Substitutions in a minibinder against a Myxococcus TIGR02265 family protein

The target, a TIGR02265 family protein from Myxococcus sp. MxC21-1, has this sequence: MTLLYRAADALEPLLGPEDAVFHACGEKDVTRFSTGPGMLIFGIISRGDPQKLFAGAQMGYGAAVSYGSRDYVPTGPTSGTLHMRRDMLPPAYHEGILTGALKVLGLQGTARATPRGIDSADYDIQWA

The starting design, a 63-residue minibinder, has this one: SREEVERELEEEQEEFNREMREVMKNAGKMSPEEFEKEVWAIRFKHIFKNPELTLLEILYDAL

Backbone model:
């Protein structure tokens, strides 16, 4: 975590505010693992539906991380809220992950973080 | 160096692809729920592993 913030500080003169740097990083990470076999599997599982994509993220979280939680709740036909707890990655990074996931599905949308503590945030996601 | 960062990120993507191909080979031995859970576990493992390397990649591209 400390190295991530120090790298972001070094990039600020070149790329602007820290949040924009973290957002770009998140978009790049999710895009990187959405090519080749990953793209095929991603399309099969989500079936192009962001509601299924974000609900699926909840299921895989516990297998990859032994702590923390992610709870996804649909809030409308093209919107939902992801509740993340005990995750030390910057909220802007996750905004980038979520926005990038929508772009991989060929959609436009936004993800807005509302911090709930140093390791917790809620992400309001909307797409069109 | 740029070359080291790019090599490590390429290796990570190759490992991801290899793991995805393996889970596809085993798809017939899993329920649909088990398959989806395993696929998401592999994705999260790789997506969140090295964000620092991705930031360095962005830095090198900006230079």
């Amino acid at each position: 975590m400390t190295l991530l913030y120090r790298a972001a500080d070094a990039l600020e003169p070149l790329l602007g505010p820290e949040d924009a740097v973290f957002h770009a990083c998140g978009e790049k990470d999710v895009t990187r693992f959405s090519t080749g076999p990953g793209m095929l599997i991603f399309g099969i599982i989500s079936r192009g539906d962001p509601q299924k994509l974000f609900a699926g993220a909840q299921m895989g979280y516990g297998a990859a991380v032994s702590y923390g939680s992610r709870d996804y709740v649909p809030t409308g036909p093209t919107s939902g809220t992801l509740h993340m707890r005990r995750d030390m990655l910057p909220p802007a990074y996750h905004e980038g992950i979520l926005t990038g996931a929508l772009k991989v599905l060929g959609l436009q949308g936004t993800a807005r973080a509302t911090p709930r503590g140093i390791d917790s945030a809620d992400y309001d996601i909307q797409w069109a | 160096s740029r070359e080291e960062v790019e090599r490590e990120l390429e290796e990570e993507q190759e490992e991801f692809n290899r793991e995805m191909r393996e889970v596809m080979k085993n798809a017939g031995k899993m329920s649909p729920e088990e398959f989806e859970k395993e696929v998401w576990a592999i994705r999260f493992k790789h997506i969140f592993k090295n964000p620092e390397l991705t930031l360095l990649e962005i830095l090198y591209d900006a230079l």

The site is mostly helical. The binder's first helix runs past target R32, F33, P37 and I41. Its second sets aromatic side chains against a largely nonpolar surface that includes target L53, A57, Y61 and Y93. Its third meets target L4, L11 and C25, with acidic side chains facing target K28 and R32.

All structures and binding effects described here are computed, not measured. Each variant carries substitutions in the binder and is compared with the reference, the best design so far, which is initially the starting design.

What happens to binding after P51R? It is predicted to decrease. Binder P51 begins the third helix and rests against target Y93. Arginine keeps that contact and reaches target L89, but nearby binder F48 loses target H94 and I97. A long, charged side chain may sit poorly in this largely nonpolar spot.

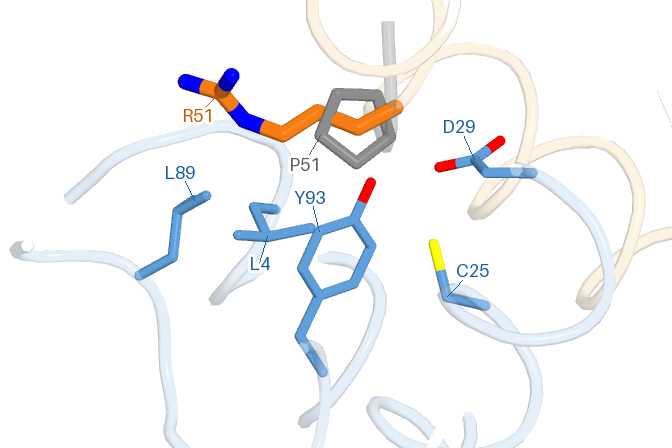
P51R beside target L4, L89 and Y93, with the old side chain gray, the new one orange and target residues blue. The close-ups each come from a single predicted structure, whose polar contacts are dashed; the text follows the consensus of the predictions, so the two can differ.

Is the target bound less tightly after R21K? No, about equally tightly in the model. Arginine and lysine both lie against target P37 from the first helix. Both are long and positively charged, so the exchange probably alters little.

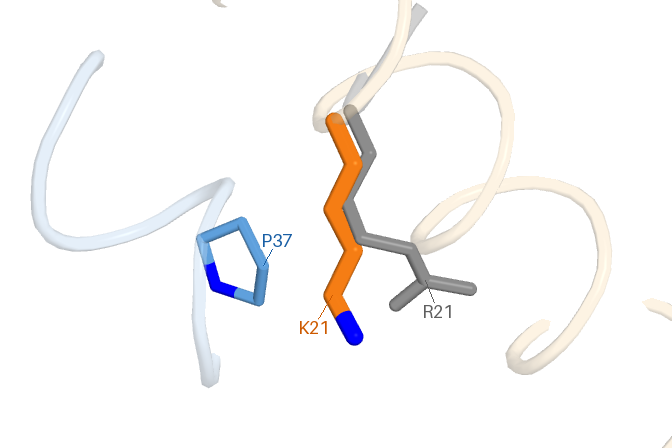
R21K beside target P37.

How would binding shift if the binder took on L9Y? The prediction is that it would hardly move. Tyrosine, like leucine, lies against target R32 from the first helix. Elsewhere, new packing may offset the loss of binder Q13's hydrogen bonds and binder E57's salt bridge to target K28. The reference keeps leucine.

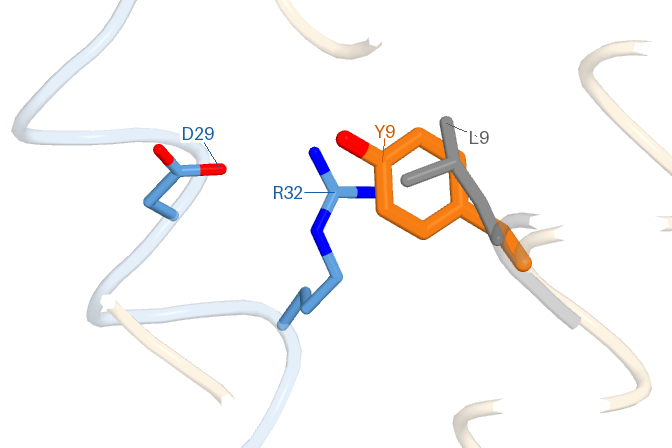
L9Y beside target D29 and R32.

Does P51M compromise binding? Yes, according to the prediction. Methionine retains target Y93, adds target L4, C25, L89 and P90, and makes a backbone hydrogen bond to target D29. Binder Q13, however, loses its hydrogen bonds. The wider reach may not make up for giving up proline, whose rigid ring suits the start of a helix.

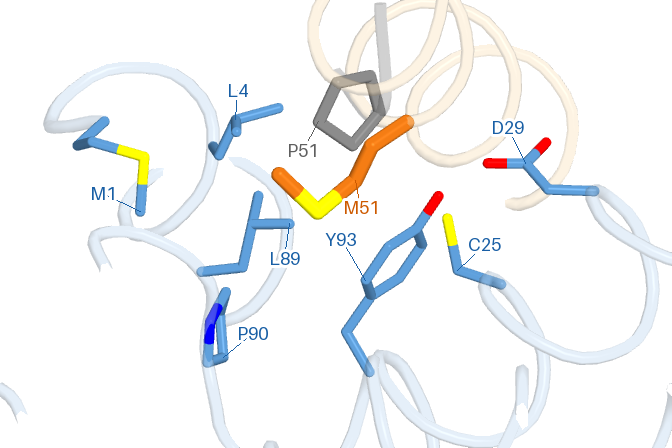
P51M beside target L4, C25, D29, L89, P90 and Y93.

How would you describe the impact of P51L on binding? Negative, most likely. The model cannot place this variant on the target with confidence, so there are no new contacts to explain the result. Being nonpolar is apparently not enough to replace proline against target Y93.

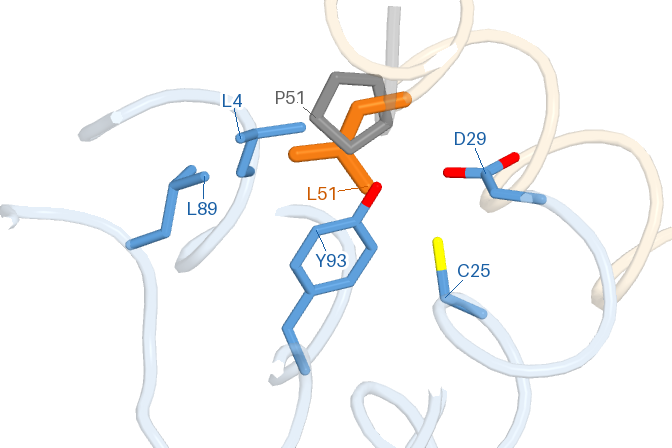
P51L with target L4, L89 and Y93.

Is P51A likely to make the binder stickier toward the target? No, it is predicted to be less sticky. Alanine still touches target Y93, but binder F48 again loses target H94 and I97. Since small and large replacements both fare worse, proline's shape and backbone restraint probably matter more than size alone. The reference keeps P51.

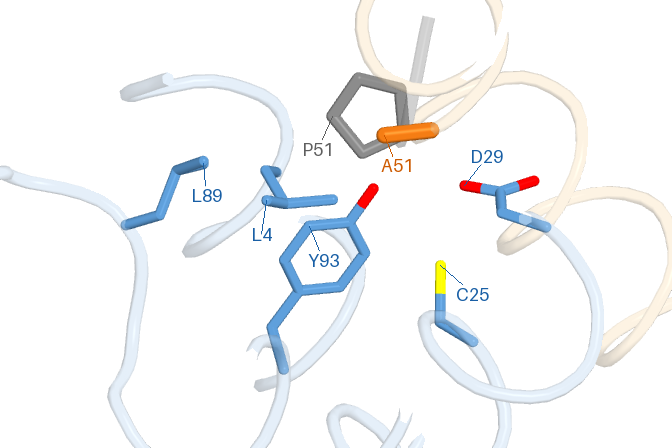
P51A beside target L4, L89 and Y93.

What does E12L do to binding? Computed binding decreases. The first-helix glutamate lies against target F33, whereas leucine only grazes it, and binder Q13 loses its hydrogen bond to target T35. Leucine might seem the natural partner for an aromatic ring, but its branched shape may fit poorly here.

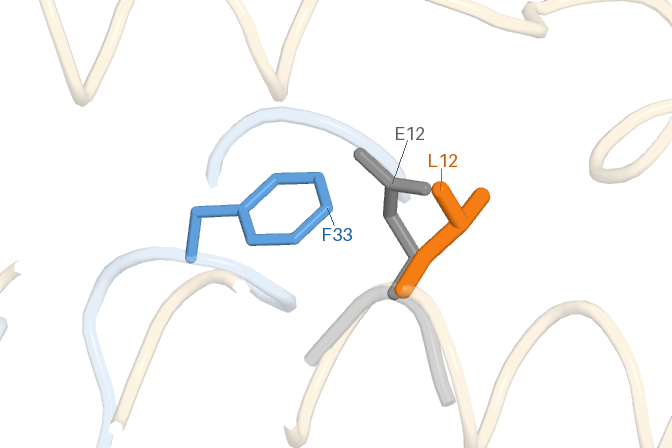
E12L beside target F33.

Will the target be held less tightly after E36Y/P51E? Yes, far less tightly in the prediction. In the reference, binder E36 on the second helix contacts target I45 and M59, and binder P51 contacts target Y93. The variant has no reliable modelled arrangement. Earlier results cast suspicion on losing proline, but the two effects cannot be separated.

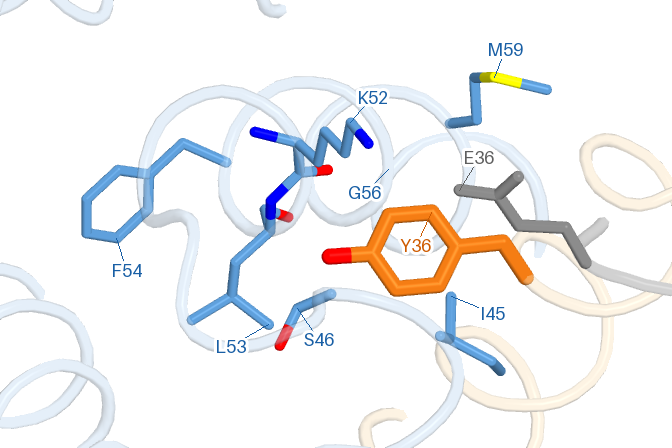
E36Y with target I45, L53, G56 and M59.

How would binding shift with W40F/L59M? It is predicted to strengthen, and this variant becomes the reference. On the second helix, phenylalanine keeps tryptophan's contacts with target L53, G56 and A57, and trades target G60 for I45. On the third, methionine touches target L11 as leucine did. A smaller ring or a more flexible chain could fit these nonpolar surfaces better, but neither substitution is tested alone.

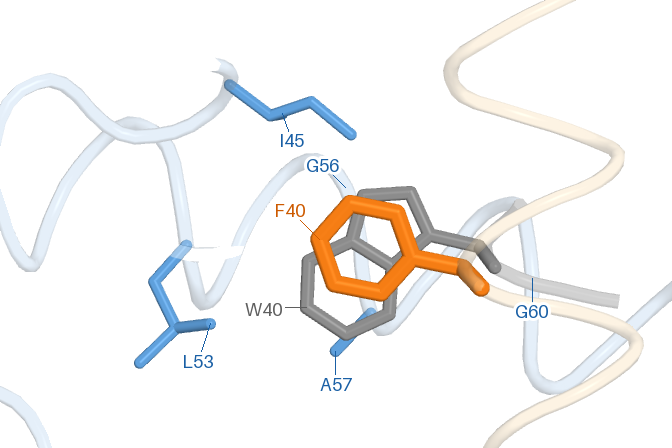
W40F beside target I45, L53, G56, A57 and G60.

Does R21Y compromise binding? No, modelled binding is essentially intact, and the reference stands. Tyrosine lies against target P37 as arginine does, suggesting that this contact needs no positive charge.

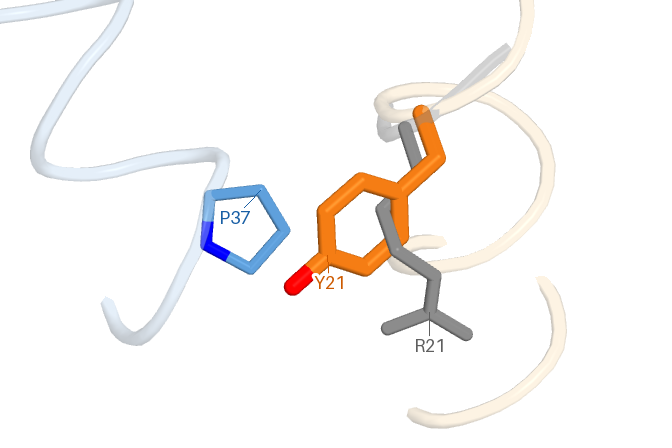
R21Y beside target P37.

What is the impact of K37F on binding? Negligible, by the prediction. The second-helix lysine touches target A63, and phenylalanine adds target M59. The extra nonpolar contact brings no evident benefit, so lysine stays.

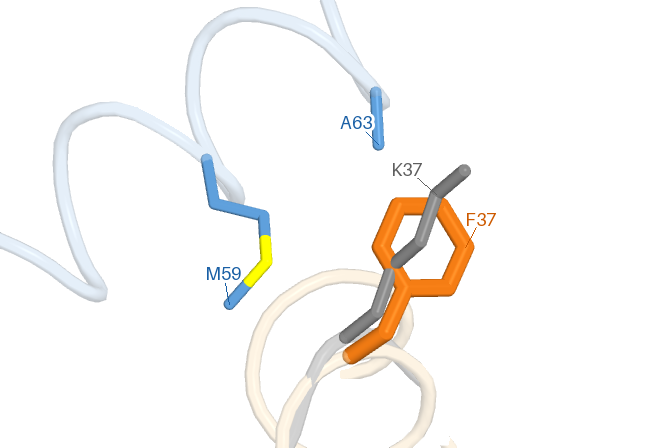
K37F beside target M59 and A63.

Is R43G likely to make the binder stickier? Yes, the model favors it, and it becomes the reference. From the second helix, arginine hydrogen-bonds to target S34 and the backbone of target F33, and contacts target F42. Glycine gives all of this up and just brushes target I41. Meanwhile, binder Q13, F16 and M20 gain packing on target F33, I41 and P37 respectively, though some other contacts disappear. Removing a bulky charge may let the helices settle better, outweighing the lost hydrogen bonds.

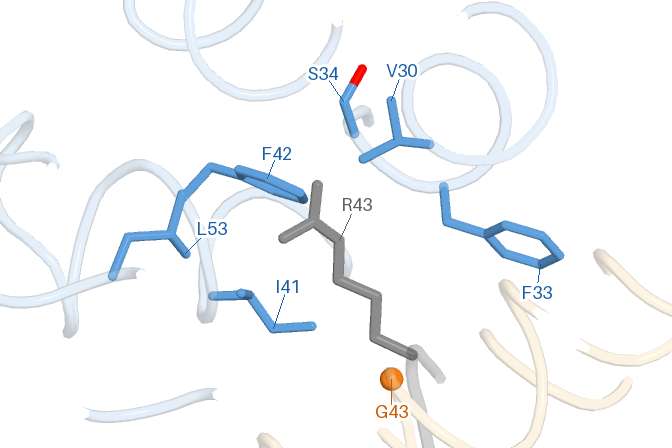
R43G beside target F33, S34, I41 and F42.

What happens to binding after F35Y/I47V? It is expected to stay put. Both positions are on the second helix. Tyrosine keeps target L40 but loses target I45, while the shorter valine keeps target D29 and F33 but loses target V30. These conservative changes appear tolerable together, and neither is carried forward.

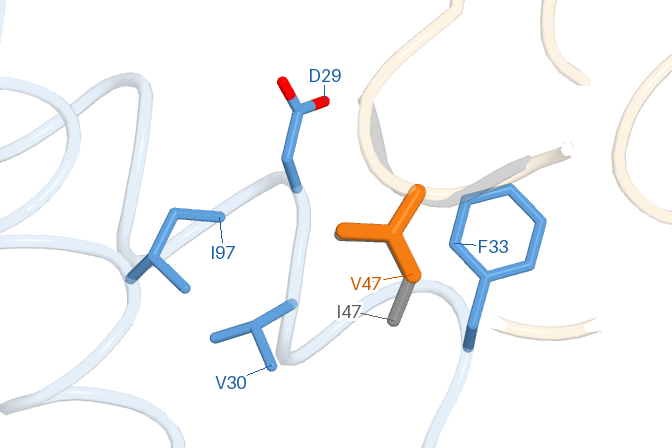
I47V beside target D29, V30 and F33.

Is the target bound less tightly after R21Y/H46Y? No, more tightly in the model, and the pair enters the reference. Binder position 21 still contacts target P37, and position 46, on the second helix, still contacts target F33. Tyrosine may offer F33 a broader aromatic face than histidine does. The earlier neutral result for R21Y points toward H46Y, but it comes from a different reference, so the credit remains uncertain.

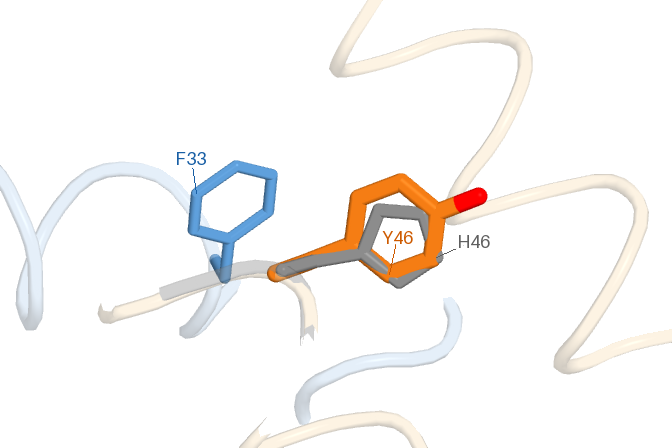
H46Y beside target F33.

How would binding shift if the binder took on F44I? The prediction is that it would strengthen, making this the reference. In the second helix, phenylalanine reaches target Y61, V65 and R70, whereas isoleucine sits against target G60, Y61 and A64. Binder F40 gains target A57, and binder F48 gains target Y61 and L89. The more compact side chain probably leaves room for the neighboring rings to seat themselves.

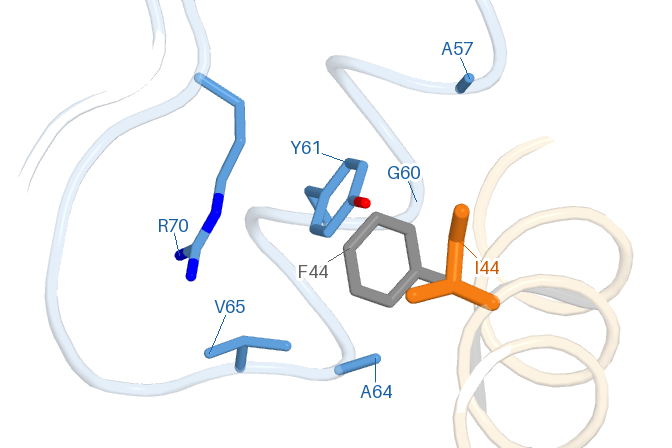
F44I beside target G60, Y61, A64, V65 and R70.

Does A41Q/P51R compromise binding? Yes, predicted binding is far weaker. On the second helix, glutamine packs against target A63 and A64, which alanine only skims. Arginine keeps target Y93 but exchanges target L4 for L89. Further along the third helix, binder E52 loses target L3 and L4, and binder L55 loses target A7. This fits the earlier setback with P51R, although the share due to A41Q is unknown.

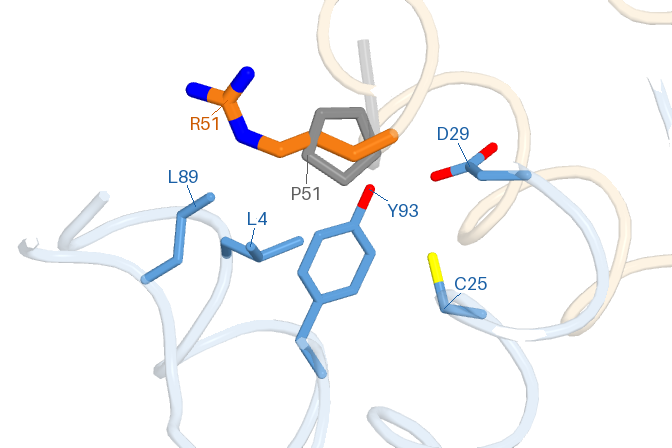
P51R beside target L4, L89 and Y93.

How would you describe the impact of E12A? Negligible for binding, most likely, so glutamate stays. In this reference it makes only a marginal contact with target F33, as does alanine. Little seems to depend on the acidic group here, and the earlier cost of leucine may reflect its shape or the different reference.

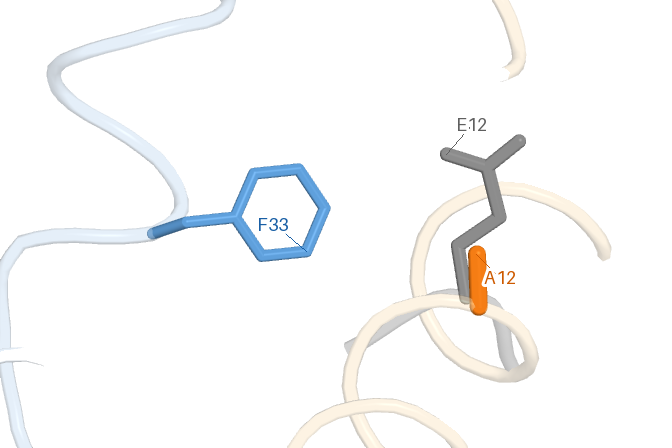
E12A beside target F33.

Is F16M/E57Q likely to make the binder stickier? No, less sticky in the prediction. On the first helix, methionine keeps target F33 but loses the ring's contact with target G38. On the third, neutral glutamine replaces salt bridges to target K28 and R32 with a hydrogen bond to R32. Lost packing, lost charge pairing or both could be responsible.

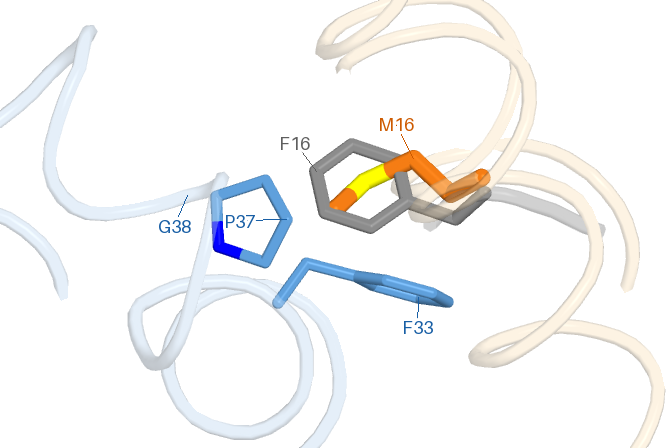
F16M beside target F33, P37 and G38.

What happens to binding after F35Y alone? Computed binding stays about the same, and the reference is retained. Both rings rest against target L40, and the added hydroxyl appears to neither help nor hinder.

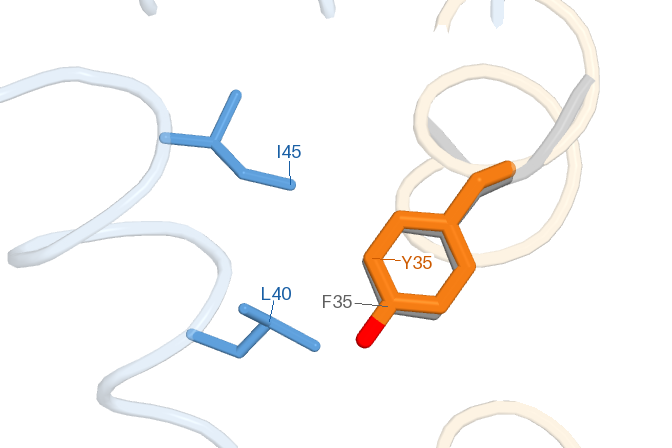
F35Y beside target L40 and I45.

The best design overall is the reference established by F44I, which carries R21Y/W40F/R43G/F44I/H46Y/L59M. It has a confidently modelled interface and is predicted to bind far better than the starting design. Its sequence is: SREEVERELEEEQEEFNREMYEVMKNAGKMSPEEFEKEVFAIGIKYIFKNPELTLLEIMYDAL

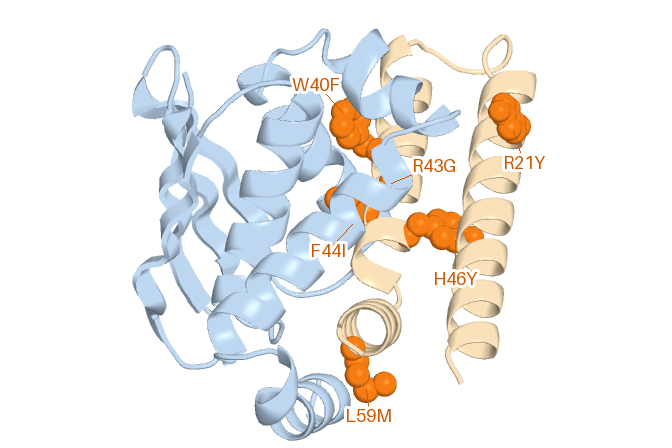
The final complex, with the target pale blue, the binder pale orange and side chains that differ from the start shown as orange spheres.

For this target, the predictions favor a nonpolar second helix whose side chains fit without crowding. Binder F40 covers target I41, I45, L53 and A57, the compact I44 meets target G60, Y61 and A64, and F48 reaches target Y61, L89, Y93, H94 and I97. Glycine is preferred to arginine at binder position 43, despite arginine's hydrogen bonds. Binder F16, Y46 and I47 gather around target F33, while binder M20 and M24 cover target P37 and L40.

On the third helix, the predictions favor proline at position 51, followed by nonpolar L55, I58 and M59 against the target surface around L11 and C25. Binder T54 hydrogen-bonds to target D29 and R32, and acidic E57 and D61 answer the positive charges of target K28 and R32. Support for binder F16, F40, Y46, E57 and M59 rests on paired substitutions, and several other positions are judged from contacts alone.

Binder positions 9, 21, 35 and 37 tolerate the alternatives tried. The predictions argue against replacing P51, putting leucine at position 12, or giving up F16 and E57 together, and they give no reason to add bulk merely to gain contacts.